Interviewer: The target is a discoidin domain-containing protein from a Chitinophagaceae bacterium: MSKSSQFLGFSGDDLEATIDLGKILTLNNISLHVFEQTASWIYRPGFASFYTSENGKDFQLLGNVINNESGRHLLYKIEKQANTRYIKIIAKNAGTIADGNPGAGNKAWLFVDEIEVN

The starting antibody Fv, numbered sequentially along each chain (H: heavy, L: light, target residues unprefixed), is: VH: QVQLVQSGAEVKKPGASVKVSCKASGYTSNYYDINWVRQAPGQGLEWMGWIFLEIGPTNYAQKVQGRVTMTADTSTSTAYMDLRSLRSDDTAVYYCARLYDDDDDDDDDDLDVWGQGTTVTVSS VL: DIVMTQTPLSLSVTPGQPASISCKSSQSVQSTGGKNLLYWYLQKPGQPPQLLIYEMNKRASGVPDRFSGSGSGTDFTLKISRVEAEDVGIYYCMQKLFSPSTFGQGTKVEIK

Designer: Every structure and outcome here is a computed prediction, not a laboratory measurement.

Interviewer: What does H:D105E do to affinity for the target?

Designer: It leaves predicted affinity about the same. H:Asp105, in CDR-H3, only grazes Gly71. The longer glutamate also brushes Ser70, apparently too lightly to matter, and the parent sequence stands.

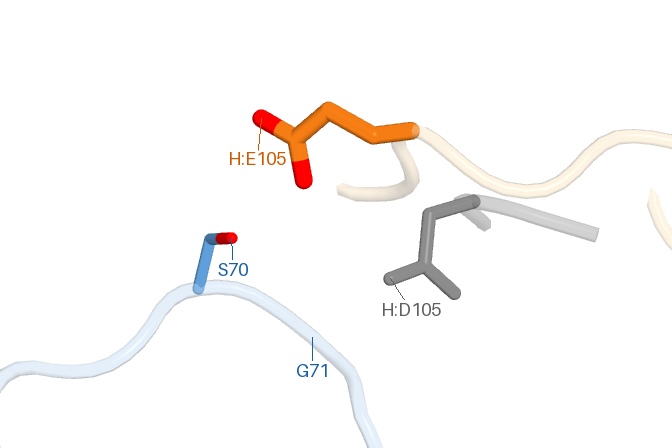
H:D105E near Ser70 and Gly71, with the old side chain gray, the new one orange and target residues blue. Only one of the repeated predictions is pictured each time, with dashes for its possible hydrogen bonds; the text goes by what most predictions agree on, which may be fewer bonds.

Interviewer: H:F52S: keep or toss?

Designer: Toss; predicted binding is far worse. H:Phe52, in CDR-H2, rests against Phe35, Ser40, Ile42 and Phe111, a mostly hydrophobic patch. With serine there is no reliable pose, probably because a small polar group cannot cover that surface.

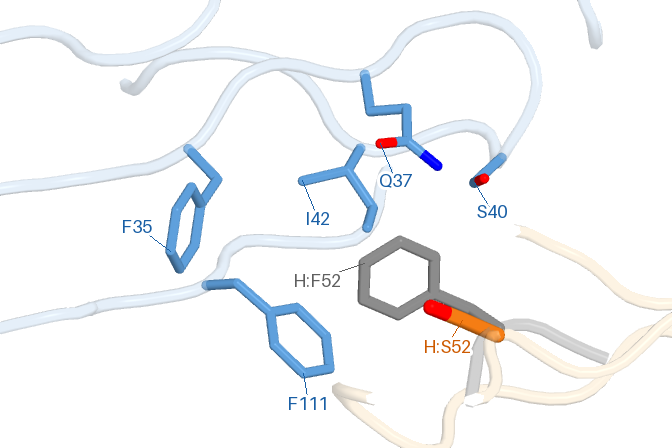
H:F52S with Phe35, Gln37, Ser40, Ile42 and Phe111.

Interviewer: Briefly, H:P57I and binding?

Designer: A large predicted improvement. H:Pro57 in CDR-H2 contacts Trp109; isoleucine keeps that and reaches Ile42, likely extending the hydrophobic cover. Elsewhere, H:Asp103 gains contact with Arg72. This design becomes the parent sequence.

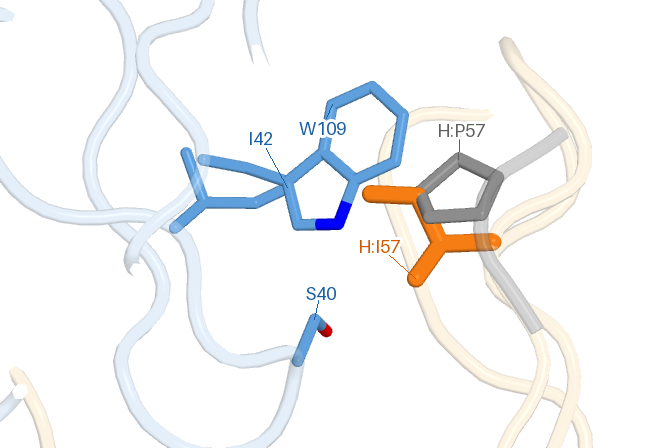
H:P57I with Ser40, Ile42 and Trp109.

Interviewer: Is the H:D107N design a better binder than the parent sequence?

Designer: No, they are predicted to be on par. Neither aspartate nor asparagine at this CDR-H3 position holds a lasting target contact, so the charge seems dispensable. The aspartate stays.

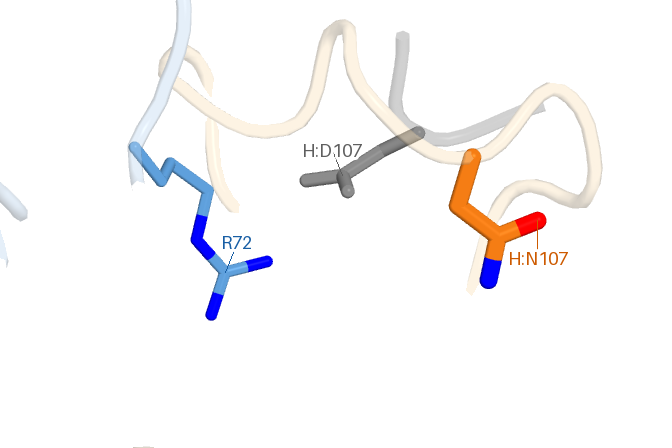
H:D107N with Arg72.

Interviewer: How does H:F52Q affect affinity?

Designer: It sharply reduces predicted affinity and is dropped. Glutamine still touches Ser40 and Ile42 but loses Phe35 and Phe111. H:Tyr31 also loses Asp113, H:Asp33 stops packing against Ser40, and H:Asp103 approaches the like-charged Glu36. New hydrogen bonds, from the H:Tyr31 backbone to Arg72 and from H:Asp33 to Gln37, apparently cannot make up for the missing ring.

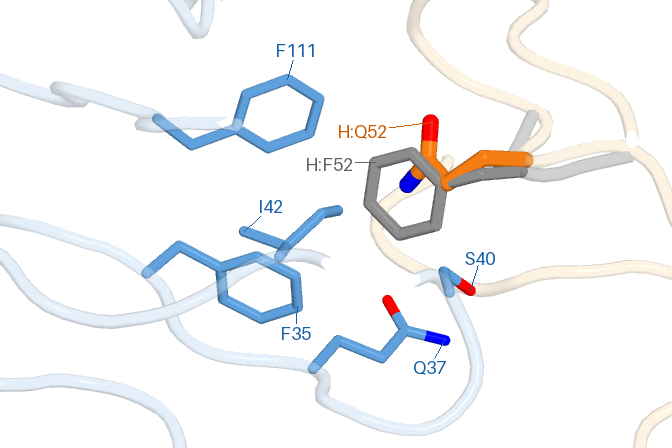
H:F52Q with Phe35, Gln37, Ser40, Ile42 and Phe111.

Interviewer: Keep or toss L:L37W?

Designer: Either, as predicted binding hardly moves, so the parent sequence keeps leucine. L:Leu37 in CDR-L1 skims Pro102, whereas tryptophan lies against both Ala39 and Pro102. The extra contact brings no evident benefit.

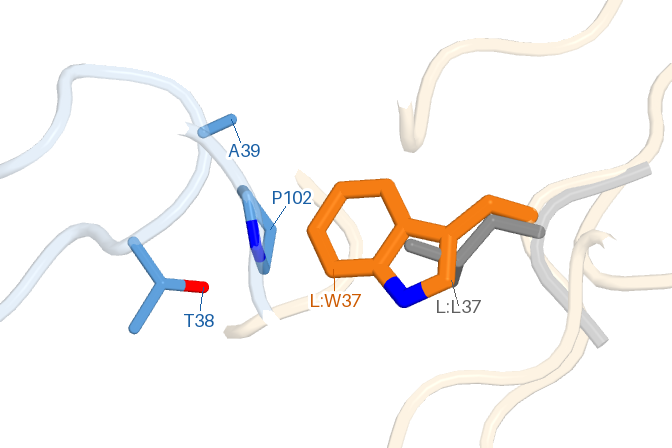
L:L37W with Thr38, Ala39 and Pro102.

Interviewer: In short, L:L97I and binding?

Designer: It impairs predicted binding, so leucine stays. L:Leu97 in CDR-L3 sits against Asn101 and Pro102. Isoleucine retains those, and adds Gly100 and a backbone-to-backbone hydrogen bond with Gly103. The contacts do not explain the loss.

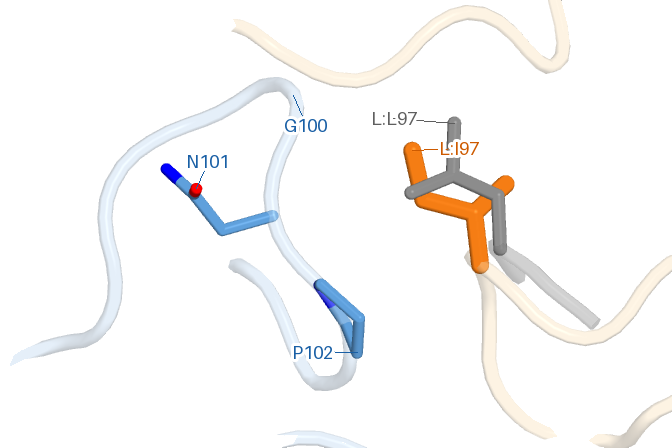
L:L97I with Gly100, Asn101 and Pro102.

Interviewer: Does the H:D33N design bind better than the parent sequence?

Designer: Yes, it is predicted to, and it becomes the parent sequence. H:Asp33 in CDR-H1 packs against and hydrogen-bonds to Ser40. Asparagine keeps the bond and adds one to the Ala39 backbone, plausibly because its amide can donate hydrogen bonds where a carboxylate cannot. Gln37 also gains contact with H:Phe52 and hydrogen bonds with H:Asp101 and the H:Tyr31 backbone, while H:Ile55 loses Phe111.

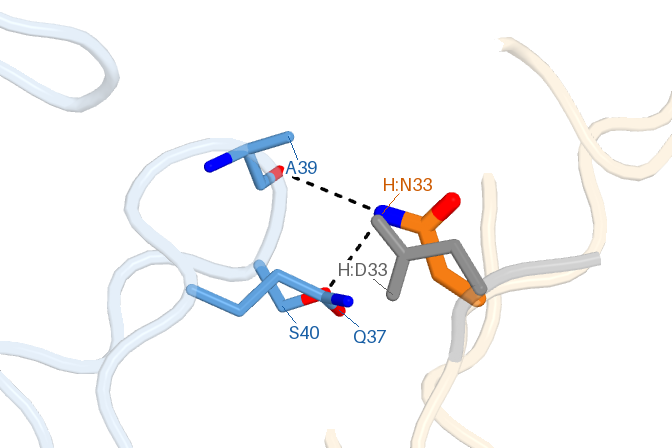
H:D33N with Gln37, Ala39 and Ser40.

Interviewer: What happens to affinity with H:F52G?

Designer: Predicted affinity falls steeply, and phenylalanine stays. Its ring now contacts Phe35, Gln37, Ser40, Ile42 and Phe111; with glycine, no dependable pose emerges. Alongside serine and glutamine, this suggests the patch needs a large hydrophobic side chain.

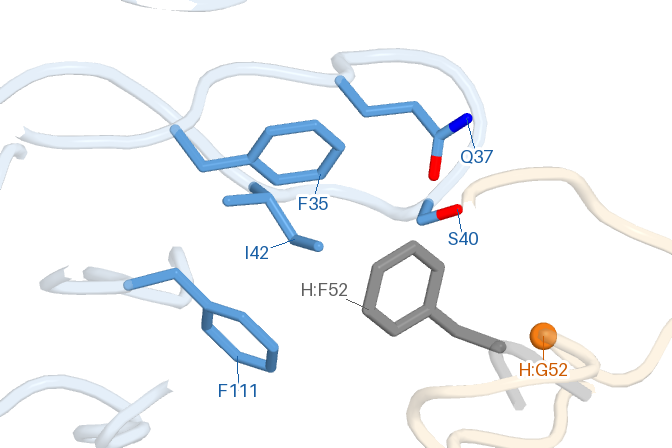
H:F52G with Phe35, Gln37, Ser40, Ile42 and Phe111.

Interviewer: And H:W50F, keep or toss?

Designer: Toss; modelled binding worsens. Both tryptophan and phenylalanine at this CDR-H2 position lie against Ser40 and Trp41. The partners alone do not explain the drop, though the smaller ring may cover them less fully.

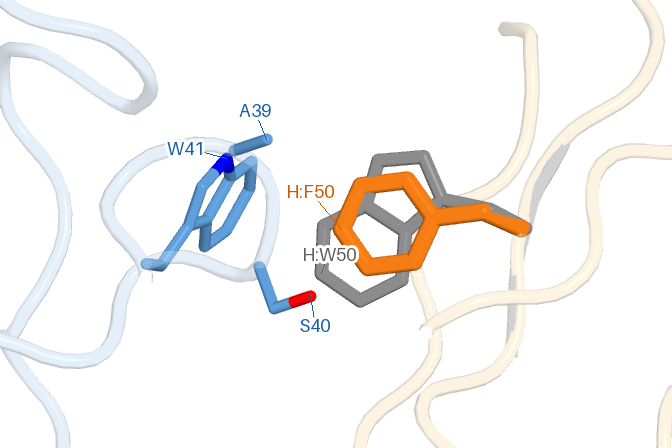
H:W50F with Ala39, Ser40 and Trp41.

Interviewer: Briefly, what about H:I55L?

Designer: It improves predicted binding and joins the parent sequence. H:Ile55 in CDR-H2 currently leans on Trp109, while leucine meets Gly9 and Phe111 instead. The two are equally large and similarly hydrophobic, so leucine's branching, farther from the backbone, probably fits these strand residues better.

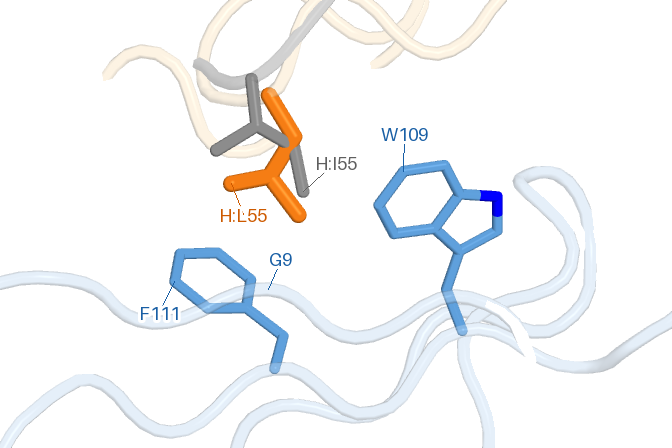
H:I55L with Gly9, Trp109 and Phe111.

Interviewer: Is the H:E54K design a better binder than the parent sequence?

Designer: No, they are level in the predictions, and glutamate stays. Both side chains at this CDR-H2 position rest on Phe7 and Phe111. Since reversing the charge matters little, their methylene groups probably supply the contact.

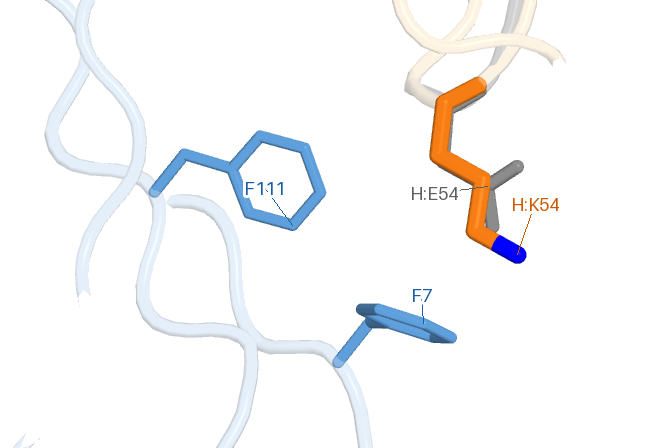
H:E54K with Phe7 and Phe111.

Interviewer: What does H:D109F do to affinity?

Designer: It leaves computed affinity much as it is, and is not carried forward. H:Asp109 in CDR-H3 has only a glancing contact with Arg72, and phenylalanine finds no stable partner, so little seems lost or gained.

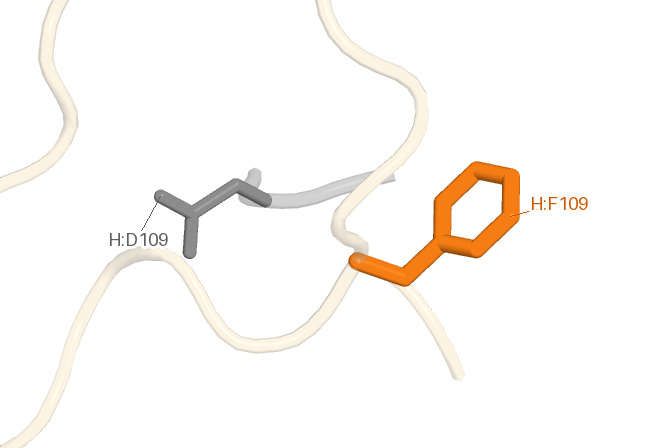
H:D109F, with the old binder laid onto the new pose and no target residue close enough to draw.

Interviewer: H:D107Y: keep or toss?

Designer: Either; predicted binding is essentially unaffected, so the parent sequence stands. Like aspartate and asparagine here, tyrosine makes no persistent target contact. The position appears to lie outside the interface.

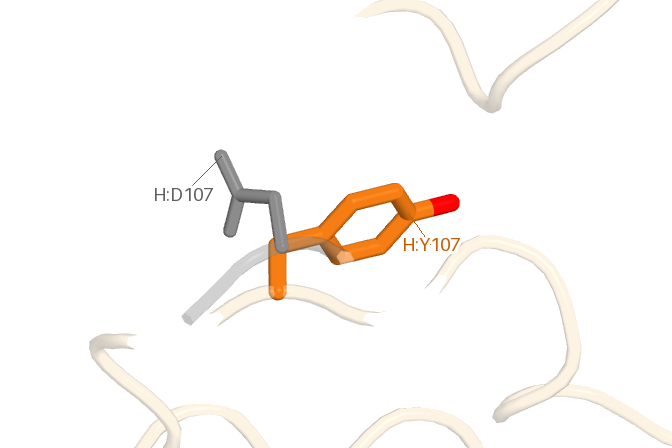
H:D107Y, with no target residue close enough to draw.

Interviewer: L:S31T and binding?

Designer: No appreciable predicted effect, so serine stays. Serine and threonine at this CDR-L1 position both just skirt Gly100, and the added methyl group finds no new partner.

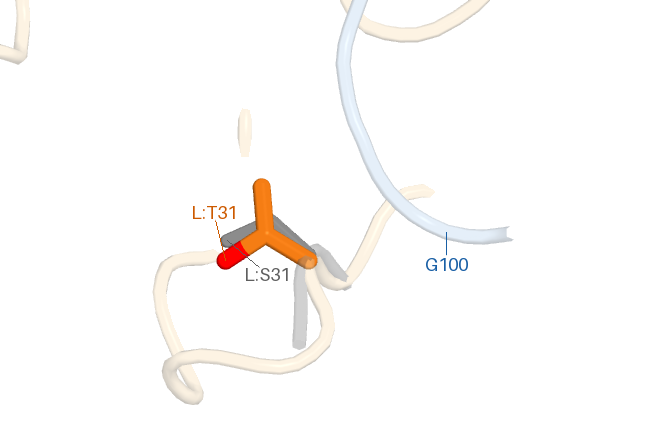
L:S31T with Gly100.

Interviewer: Does the H:N59L design outdo the parent sequence?

Designer: No, predicted binding is comparable, and asparagine stays. Either side chain at this CDR-H2 position sits against Trp41, which suggests that similar size matters more here than polarity.

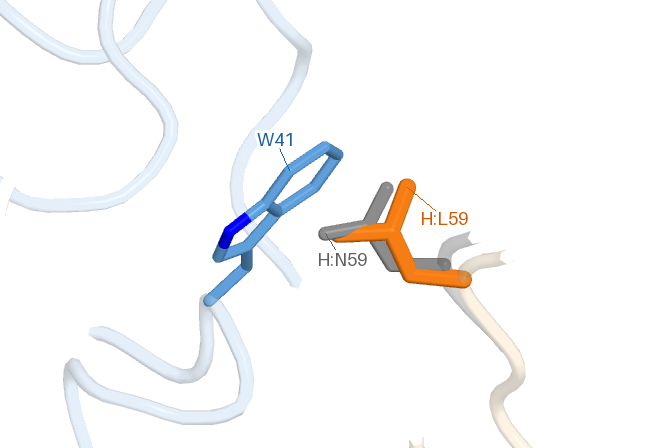
H:N59L with Trp41.

Interviewer: Which design is best overall?

Designer: The one carrying H:D33N+H:I55L+H:P57I, which has a confidently modelled interface and is predicted to bind far better than the start: VH: QVQLVQSGAEVKKPGASVKVSCKASGYTSNYYNINWVRQAPGQGLEWMGWIFLELGITNYAQKVQGRVTMTADTSTSTAYMDLRSLRSDDTAVYYCARLYDDDDDDDDDDLDVWGQGTTVTVSS VL: DIVMTQTPLSLSVTPGQPASISCKSSQSVQSTGGKNLLYWYLQKPGQPPQLLIYEMNKRASGVPDRFSGSGSGTDFTLKISRVEAEDVGIYYCMQKLFSPSTFGQGTKVEIK

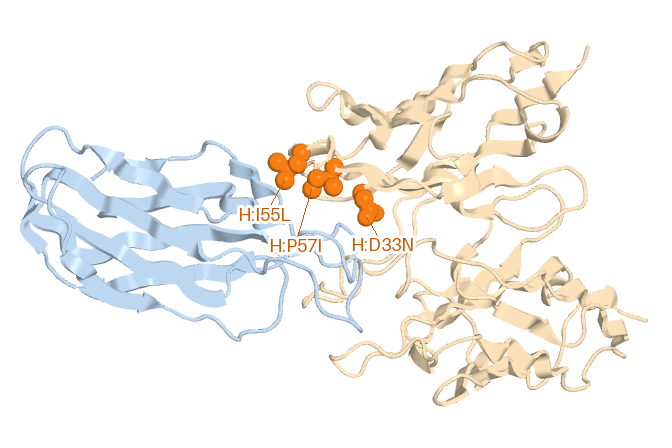
The whole final complex, with the target pale blue, the binder pale orange and side chains that differ from the start as orange spheres.

Interviewer: What does this target want from a binder?

Designer: The predictions favor hydrophobic cover from CDR-H2: phenylalanine at H:52 against Phe35, Ile42 and Phe111, tryptophan at H:50 against Ser40 and Trp41, leucine at H:55 against Gly9 and Phe111, and isoleucine at H:57 against Ile42 and Trp109. Beside these, they favor a neutral amide at H:33 to hydrogen-bond with Ala39 and Ser40, and leucine at L:97 against Asn101 and Pro102.

Other modelled contacts are untested by replacement. H:Tyr31 lies among the target's aromatic residues and hydrogen-bonds to Asp113, H:Asp101 and H:Asp104 form salt bridges with Arg72, H:Asp103 hydrogen-bonds to Thr38, and L:Thr32 to Gly100 and Asn101.

The replacements tried at H:54, H:59, H:105, H:107, H:109, L:31 and L:37 make little predicted difference. The predictions argue against a smaller ring at H:50, isoleucine at L:97 and, above all, a small or polar residue at H:52.